Biochemist: The target is a prealbumin-like fold domain-containing protein from Eubacteriales: MKRIQKILITCLMIMICLSQPAYASKAKKGSLTTTYPCAGIEVQLYHVANEGKNSKFILEDRFSQYPIGLTNKTKDEWAGQAKALETYIHRDNVEADYTKQTDSSGKVSFEQLPRGLYLVTAKVHEEDGYIYTSMPYFITIPGKTVNGKRQYNVTTKA

The starting minibinder is: MKKYKVNKFTDGLKYIILEDIKDLKPIEVEGDKIYAVDFKYKKKYYLLFFDNKEKQELFLKLYYLN

Predicted starting complex, target first:
Amino acid sequence: MKRIQKILITCLMIMICLSQPAYASKAKKGSLTTTYPCAGIEVQLYHVANEGKNSKFILEDRFSQYPIGLTNKTKDEWAGQAKALETYIHRDNVEADYTKQTDSSGKVSFEQLPRGLYLVTAKVHEEDGYIYTSMPYFITIPGKTVNGKRQYNVTTKA
Amino acid sequence: MKKYKVNKFTDGLKYIILEDIKDLKPIEVEGDKIYAVDFKYKKKYYLLFFDNKEKQELFLKLYYLN
């Protein structure tokens, strides 16, 4: 009986642990849809930070070595931090969390995004003698408040 | 004291004093056409970006002549 009781307790703990990941993952997830000038542009997402207390961002460990700031920034300063982070990511070949290419209309969508701060980047793209570059930028999931609710389906234009 | 005008990507700096720059490291990512320097200035780190390699090399020459 002691052996059977141990097995039942272990199975219950496993079931609780499995339920806990599902419960923890029930935090609402969002999406990003973004548009670029043409098809075939490779777009990357990096989950950079979690949103802490008072809308304070807490950098993920893999980015904590970089001298970037995520507080009290103007629009231009946020753009500067995005460009800085992109530079360090490319120098160190940091792996993107998500990578997709734009479709025939220049659109790309990323689904089931956990909450947080994301960096959006795009590789330099050459087509028909033109070179396409785009500035990196930050977005949050969820995004802006509209009608009293933060938007989980974020749309941007790069 | 030599001043260098900086672009908007240097987190609010308009000018840097070359003598006050520490830990200067060039950054080049050819595939992404990134030409920059990483440096410490007044207790903070900054990136300074150049339009091309020629301008980056000119800055480095100016810095090391100082």
């Amino acid at each position: 009986m002691k052996r059977i009781q141990k097995i039942l307790i272990t199975c219950l703990m496993i079931m609780i642990c499995l339920s806990q990941p599902a419960y923890a993952s029930k935090a609402k997830k969002g999406s990003l849809t973004t548009t670029y000038p043409c098809a075939g542009i490779e777009v990357q997402l990096y989950h950079v930070a979690n949103e802490g207390k008072n809308s304070k961002f807490i950098l993920e460990d893999r980015f904590s070595q970089y001298p970037i700031g995520l507080t009290n920034k103007t629009k231009d300063e946020w753009a500067g931090q995005a460009k800085a982070l992109e530079t360090y990511i490319h120098r160190d070949n940091v792996e993107a969390d998500y990578t997709k290419q734009t479709d025939s209309s220049g659109k790309v969508s990323f689904e089931q995004l956990p909450r947080g701060l994301y960096l959006v980047t795009a590789k330099v793209h050459e087509e028909d003698g033109y070179i396409y570059t785009s500035m990196p930028y930050f977005i949050t999931i969820p995004g802006k408040t509209v009608n009293g609710k933060r938007q989980y389906n974020v749309t941007t234009k790069a | 004291m030599k001043k260098y005008k900086v672009n908007k990507f240097t987190d609010g700096l308009k000018y840097i004093i070359l003598e006050d720059i520490k830990d200067l490291k060039p950054i080049e990512v050819e595939g992404d056409k990134i030409y920059a320097v990483d440096f410490k200035y007044k207790k903070k780190y900054y990136l300074l970006f150049f339009d091309n390699k020629e301008k980056q090399e000119l800055f480095l020459k100016l810095y090391y002549l100082n």

Structural biologist: Every structure and binding effect here is computed rather than measured.

Biochemist: Take tyrosine in place of the binder's Asp11 and phenylalanine in place of its Asp38. Asp11, in a loop, forms a salt bridge with the target's Lys73 near the like-charged Glu77; Asp38, on strand 4, hydrogen-bonds to the target's Tyr88. Worth it?

Structural biologist: Probably not; binding is predicted to fall sharply. No reliable pose emerges. Losing both polar contacts to bulky rings may be responsible, but neither swap can be singled out.

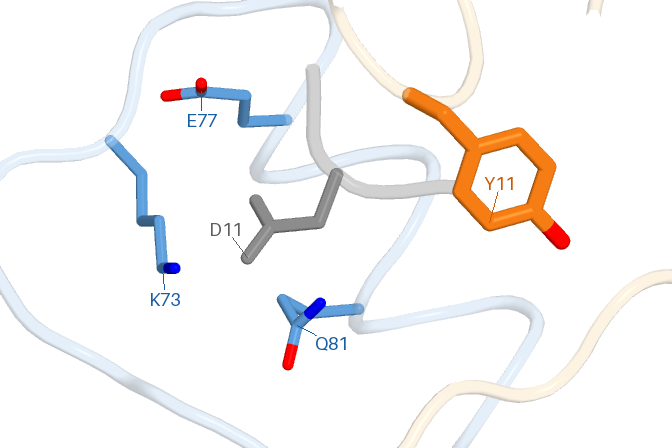
Tyrosine in place of Asp11, overlaid on the earlier pose near Lys73, Glu77 and Gln81, with the old side chain gray, the new one orange and target residues blue. Dashes in these pictures mark polar contacts in a single prediction; the discussion ignores those that don't recur across predictions.

Biochemist: The binder's Phe49, on strand 5, rests against the target's helical Lys83 and Thr87. Does histidine in place of Phe49 cost us anything?

Structural biologist: No, it gains predicted binding and becomes the reference. Histidine keeps the Lys83 contact and hydrogen-bonds to Thr87, so a polar ring may suit that hydroxyl. The binder's Lys8 also gains a salt bridge to the target's Asp76.

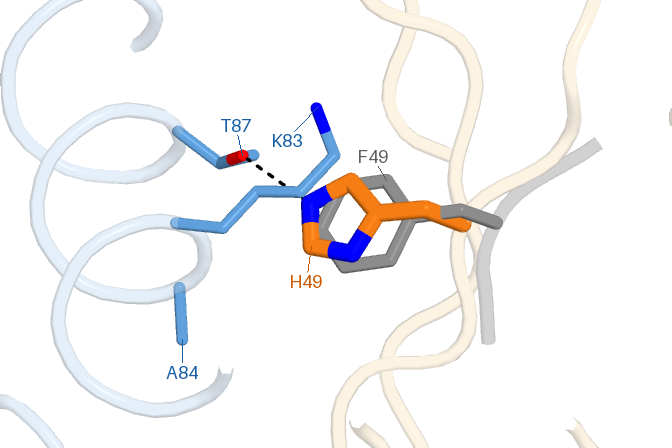
Histidine in place of Phe49, with Lys83, Ala84 and Thr87.

Biochemist: Are isoleucine in place of Val29 and serine in place of Gly31 worth pursuing? Val29, on strand 3, lies against the target's His90 and Arg91; Gly31, in a loop, grazes its Val124.

Structural biologist: Yes, the pair is predicted to bind better, and both enter the reference. The contact partners are unchanged. Isoleucine may fill the space more fully, though serine could contribute too.

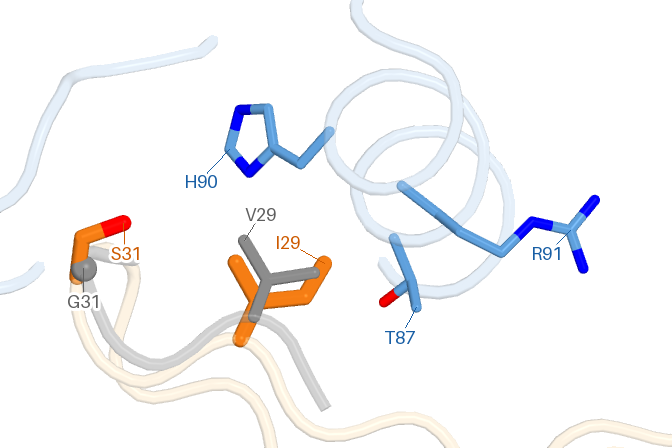
Isoleucine in place of Val29 and serine in place of Gly31, with Thr87, His90 and Arg91.

Biochemist: Which direction does binding move with histidine in place of Phe9 and arginine in place of Lys33? The loop residue Phe9 covers the target's Ala79, Gly80 and Met135; Lys33, on strand 4, touches its Val124.

Structural biologist: Downward, in the prediction. His9 trades that patch for the target's Asp76, while Arg33 keeps Val124 and adds Ile131. Lost hydrophobic packing is a plausible cause, but the swaps aren't separated.

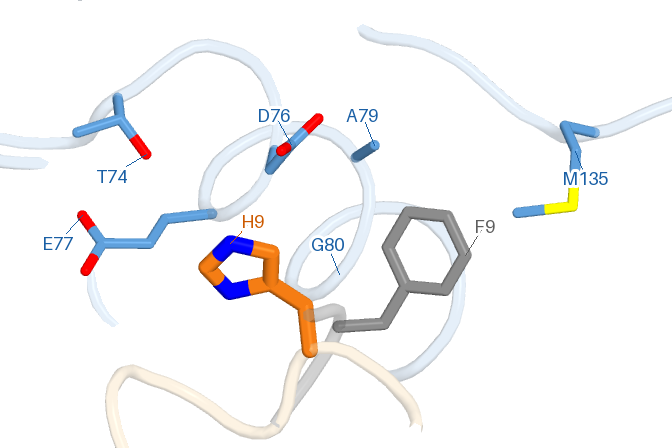
Histidine in place of Phe9, with Asp76, Ala79, Gly80 and Met135.

Biochemist: Explain briefly what leucine in place of Lys33 and asparagine in place of Asp38 do. Lys33 contacts the target's Val124, and Asp38 leans on and hydrogen-bonds to its Tyr88.

Structural biologist: They erode predicted binding severely. Without a trustworthy pose, there are no contacts to explain why.

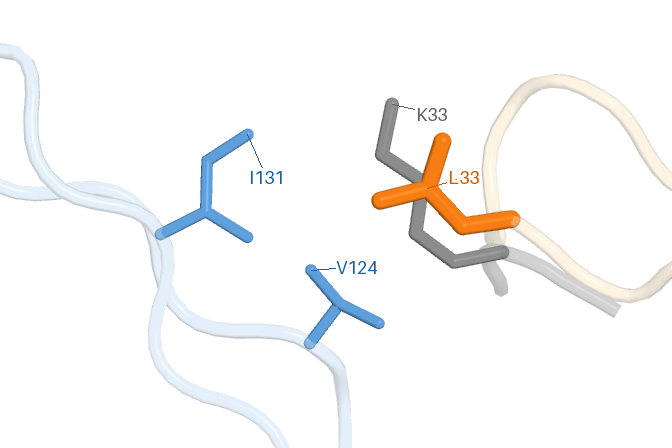
Leucine in place of Lys33, overlaid on the earlier pose near Val124 and Ile131.

Biochemist: Now threonine in place of Asp11, the partner of the target's Lys73. Stronger or weaker?

Structural biologist: Weaker, as modelled. Thr11 holds no lasting contact, and the binder's Phe9 slips off the target's Ala79 and Gly80. The salt bridge may help seat the whole loop; a new one from the binder's Asp38 to the target's Arg91 doesn't compensate.

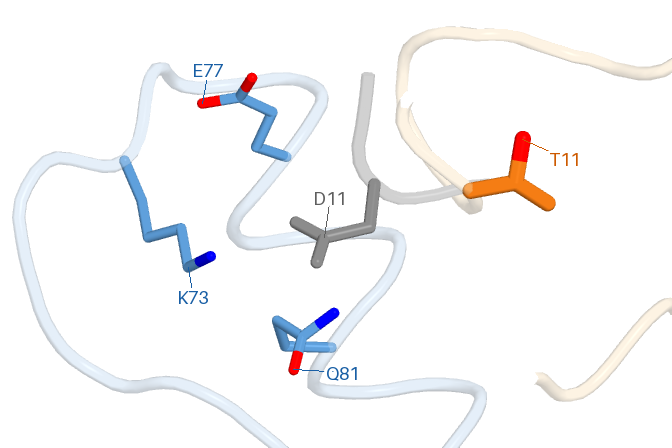
Threonine in place of Asp11, with Lys73, Glu77 and Gln81.

Biochemist: Consider lysine in place of Asp32 and isoleucine in place of Leu47. Asp32, in a loop, touches and hydrogen-bonds to the target's His90; Leu47, on strand 5, nestles against its Ala84, Thr87 and Tyr88. Worth it?

Structural biologist: Probably not; a drop in binding is predicted. Lys32 touches His90 without the hydrogen bond, and Ile47 keeps the same neighbours. The missing bond, reversed charge or altered branching could each matter.

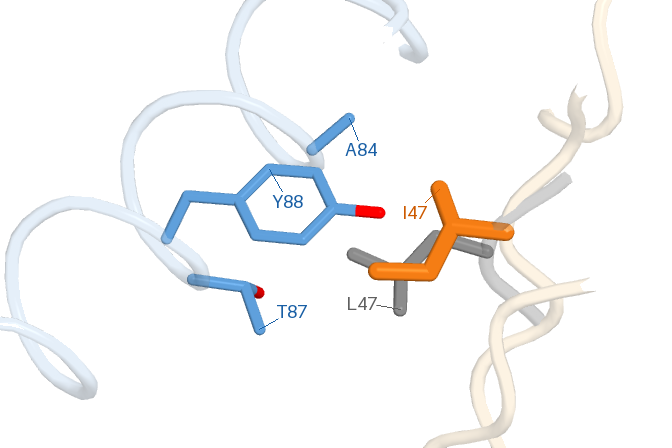
Isoleucine in place of Leu47, with Ala84, Thr87 and Tyr88.

Biochemist: Does serine in place of Asp11, which pairs with the target's Lys73, cost us anything?

Structural biologist: Yes, predicted binding suffers. Serine finds no stable partner, and the binder's Phe9 again leaves the target's Ala79 and Gly80. A small hydroxyl apparently can't replace the carboxylate.

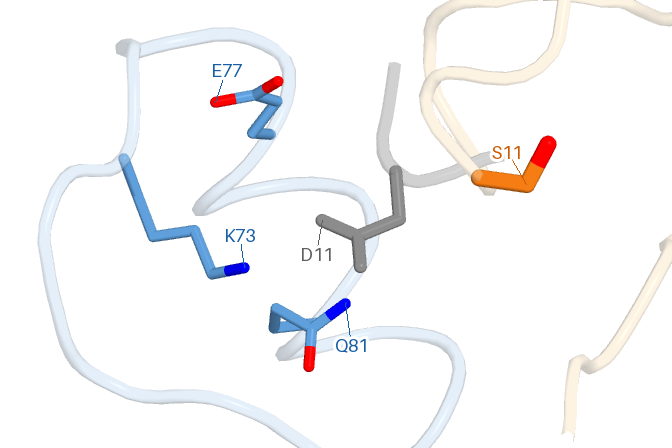
Serine in place of Asp11, with Lys73, Glu77 and Gln81.

Biochemist: Are asparagine in place of Asp11 and glutamate in place of Gly12 worth pursuing? Asp11 has its bridge to the target's Lys73, and Gly12 just brushes the target's Glu77.

Structural biologist: No, that variant is expected to bind worse. Asn11 loses the bridge, and Glu12 puts a negative charge beside Glu77. Both look unfavorable.

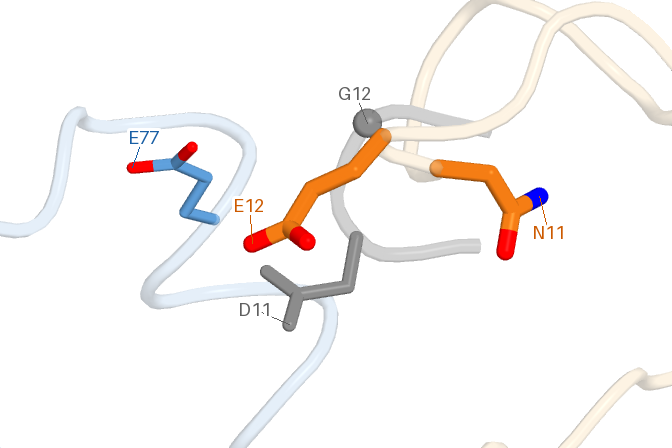
Asparagine in place of Asp11 and glutamate in place of Gly12 near Glu77, with the old binder overlaid on the new pose.

Biochemist: Where does binding go with proline in place of both Asp32 and Lys33? The first hydrogen-bonds to the target's His90, and the second meets its Val124.

Structural biologist: Steeply downward, by the computation. Pro32 still touches His90 but lacks the bond, and Pro33 loses Val124. Consecutive prolines may distort the entry to strand 4.

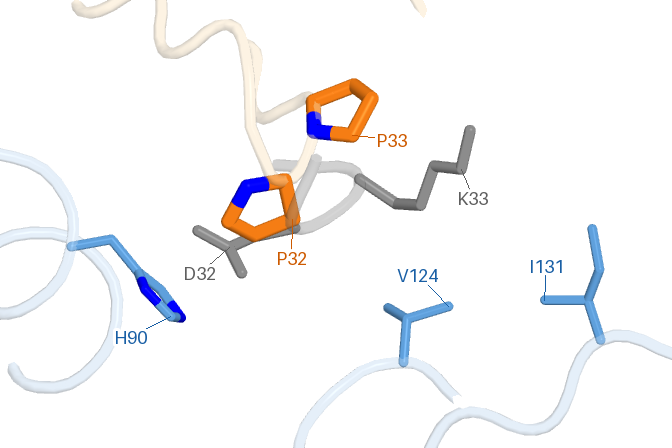
Proline in place of Asp32 and Lys33, with His90, Val124 and Ile131.

Biochemist: Briefly, what about threonine in place of Glu28 and glycine in place of Lys33? Glu28, on strand 3, has no regular target partner; Lys33 sits against the target's Val124.

Structural biologist: They cut predicted binding heavily. Neither new residue engages the target. Glycine removes the side chain that met Val124 and may loosen the strand, although Thr28 could share responsibility.

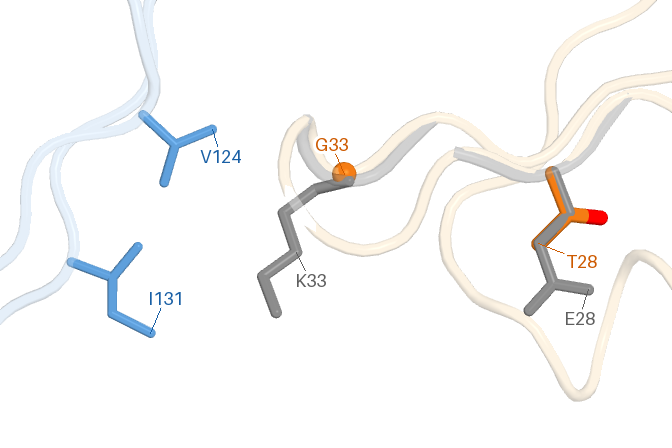
Glycine in place of Lys33 and threonine in place of Glu28, with Val124 and Ile131.

Biochemist: This step has histidine in place of Asp38 and phenylalanine in place of His49. Asp38 hydrogen-bonds to the target's Tyr88; His49 touches its Lys83 and bonds to Thr87. Stronger or weaker?

Structural biologist: Neither; the prediction is about equal, so the reference stands. His38 preserves the Tyr88 bond, while Phe49 touches Lys83 and Thr87 without one. Since phenylalanine was less favorable there earlier, His38 may be offsetting it.

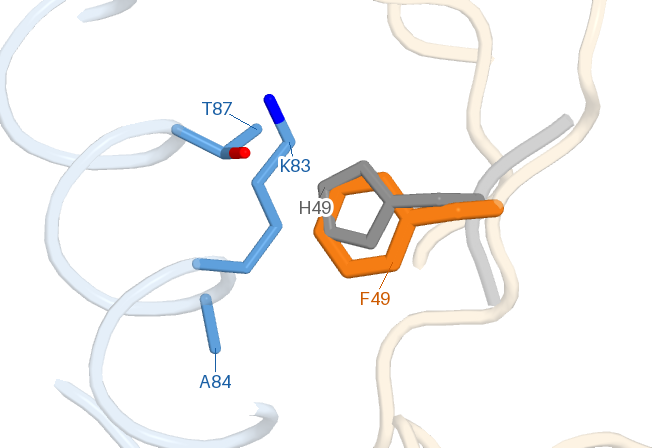
Phenylalanine in place of His49, with Lys83, Ala84 and Thr87.

Biochemist: I'm thinking about arginine in place of Ile29 and tyrosine in place of Ile34. Ile29 contacts the target's His90 and Arg91; Ile34, on strand 4, contacts its Thr87 and His90. Worth it?

Structural biologist: Probably not; a large loss is predicted, with no dependable pose. Arginine might repel Arg91, or tyrosine might crowd the helix, but both are guesses.

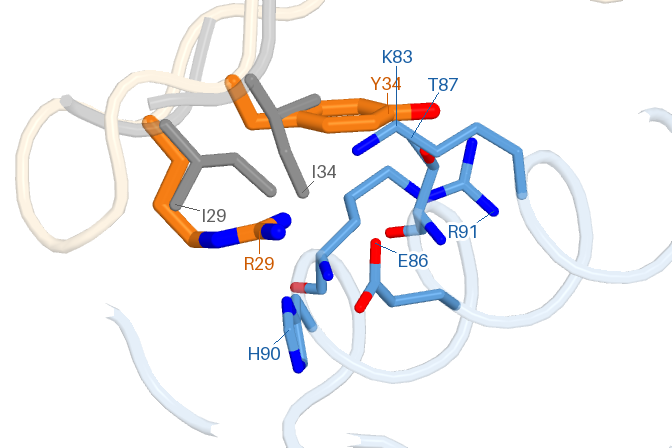
Tyrosine in place of Ile34 and arginine in place of Ile29, overlaid on the earlier pose near Thr87, His90 and Arg91.

Biochemist: Is there a cost to glutamate in place of Asp11 and glutamine in place of His49? Asp11 pairs with the target's Lys73, and His49 engages its Lys83 and Thr87.

Structural biologist: Yes, modelled binding declines. Glu11 retains the salt bridge and adds a hydrogen bond to the target's Gln81, while Gln49 keeps Lys83 but loses Thr87. That loss may explain it, though glutamate's extra length could also hurt.

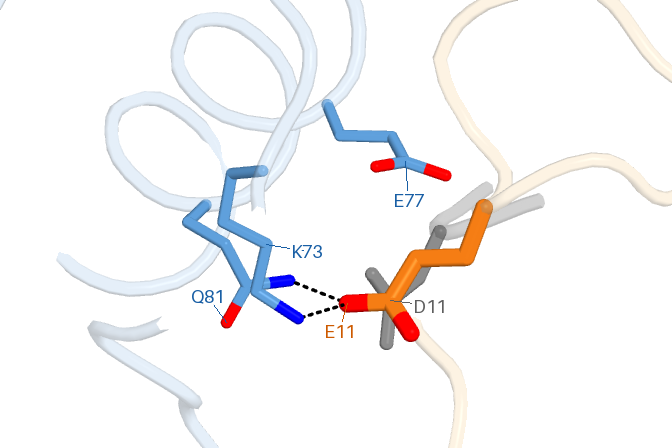
Glutamate in place of Asp11, with Lys73, Glu77 and Gln81.

Biochemist: Should we pursue glutamate in place of Asp32 and isoleucine in place of Phe39? Asp32 hydrogen-bonds to the target's His90; Phe39, on strand 4, has no consistent target contact.

Structural biologist: Yes, binding is predicted to improve, and both join the reference. Glu32 still touches His90 but now hydrogen-bonds to the backbone of the target's Val124. Longer reach may help, although Ile39, still without a partner, could act through the binder's fold.

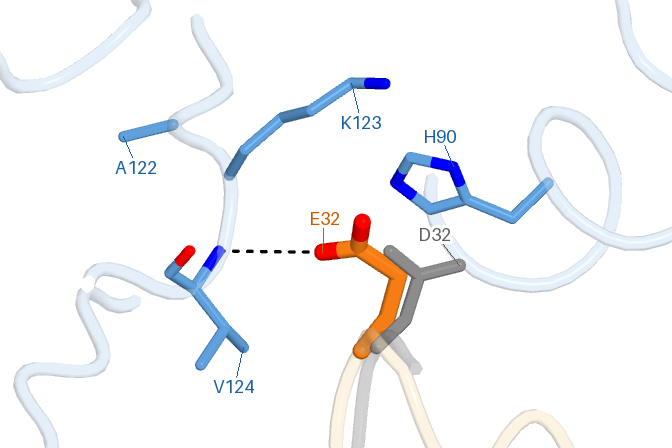
Glutamate in place of Asp32, with His90, Lys123 and Val124.

Biochemist: Which way does binding move with isoleucine in place of Lys33, the neighbour of the target's Val124?

Structural biologist: Nowhere; it stays roughly flat in the model, and the reference keeps lysine. Isoleucine also meets Val124, suggesting that carbon packing matters more here than charge.

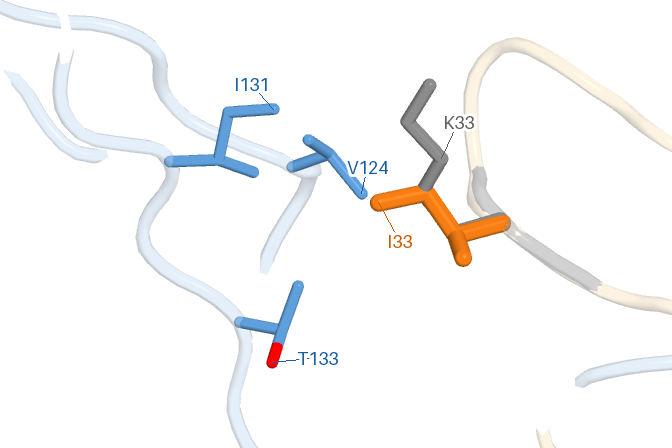
Isoleucine in place of Lys33, with Val124, Ile131 and Thr133.

Biochemist: What does valine in place of Ile27 do? That strand 3 residue touches the target's Thr87 and Arg91.

Structural biologist: It leaves predicted binding about as is, and isoleucine stays. Valine keeps only Arg91. Meanwhile, the binder's Asp38 trades its bond to the target's Tyr88 for a salt bridge with Arg91, perhaps balancing the loss.

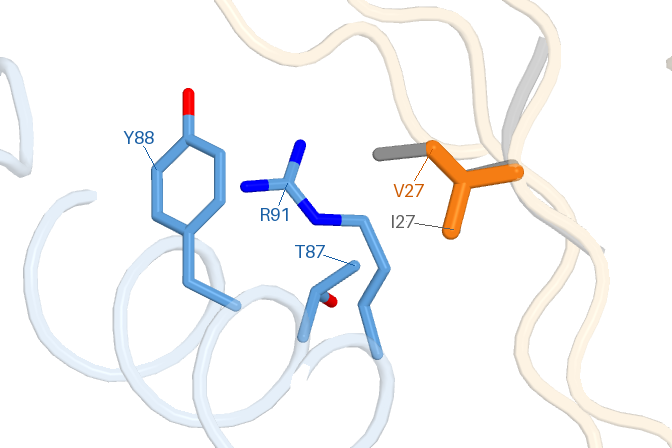
Valine in place of Ile27, with Thr87, Tyr88 and Arg91.

Biochemist: Take leucine in place of Lys33, which touches the target's Val124, and glutamate in place of Asp38, which hydrogen-bonds to its Tyr88. Stronger or weaker?

Structural biologist: Stronger, the prediction says, and both enter the reference. Leu33 keeps Val124, Glu38 both bonds to and rests on Tyr88, and the binder's Ile29 gains the target's Thr87. Neither swap is isolated, but leucine's tolerance here casts suspicion on asparagine in their earlier pairing.

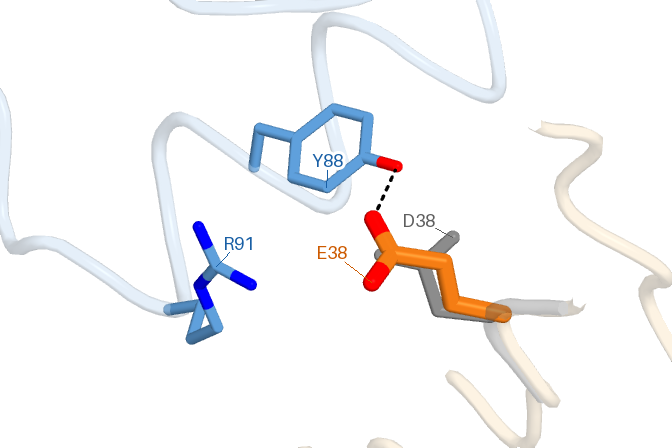
Glutamate in place of Asp38, with Tyr88 and Arg91.

Biochemist: Which design comes out best overall?

Structural biologist: That one, with a confidently modelled interface and far better predicted binding than the start. It carries Ile29, Ser31, Glu32, Leu33, Glu38, Ile39 and His49: MKKYKVNKFTDGLKYIILEDIKDLKPIEIESELIYAVEIKYKKKYYLLHFDNKEKQELFLKLYYLN

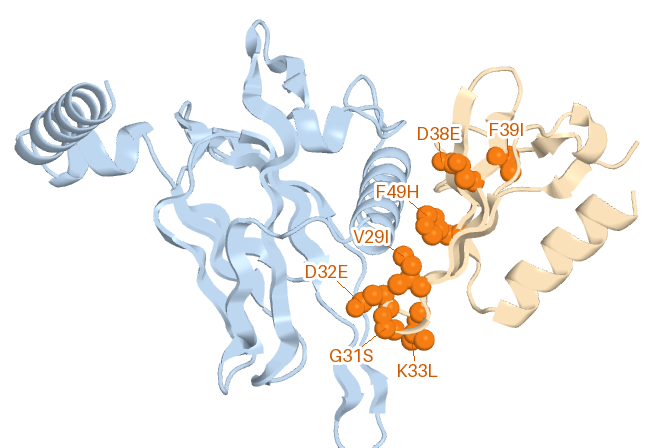
The final complex, with the target pale blue, the binder pale orange and side chains that differ from the start as orange spheres.

Biochemist: So what does this target want from a binder?

Structural biologist: The predictions favor aliphatic side chains at binder positions 27, 29, 34 and 47, against the target's helical surface from Ala84 to Arg91. Polar contacts accompany them: histidine at 49 for Thr87, glutamate at 38 for Tyr88 and glutamate at 32 for the Val124 backbone. Position 33 suits a side chain that can pack against Val124. The binder's early loop does best with Lys8 by the target's Asp76, Phe9 over Ala79 and Gly80, and Asp11 paired with Lys73.

The clearest thing to avoid is a neutral residue at 11. With less certainty, because these swaps came in pairs, the predictions also disfavor histidine at 9, an acid at 12, arginine at 29, lysine or proline at 32, glycine or proline at 33, tyrosine at 34, asparagine or phenylalanine at 38, and glutamine at 49.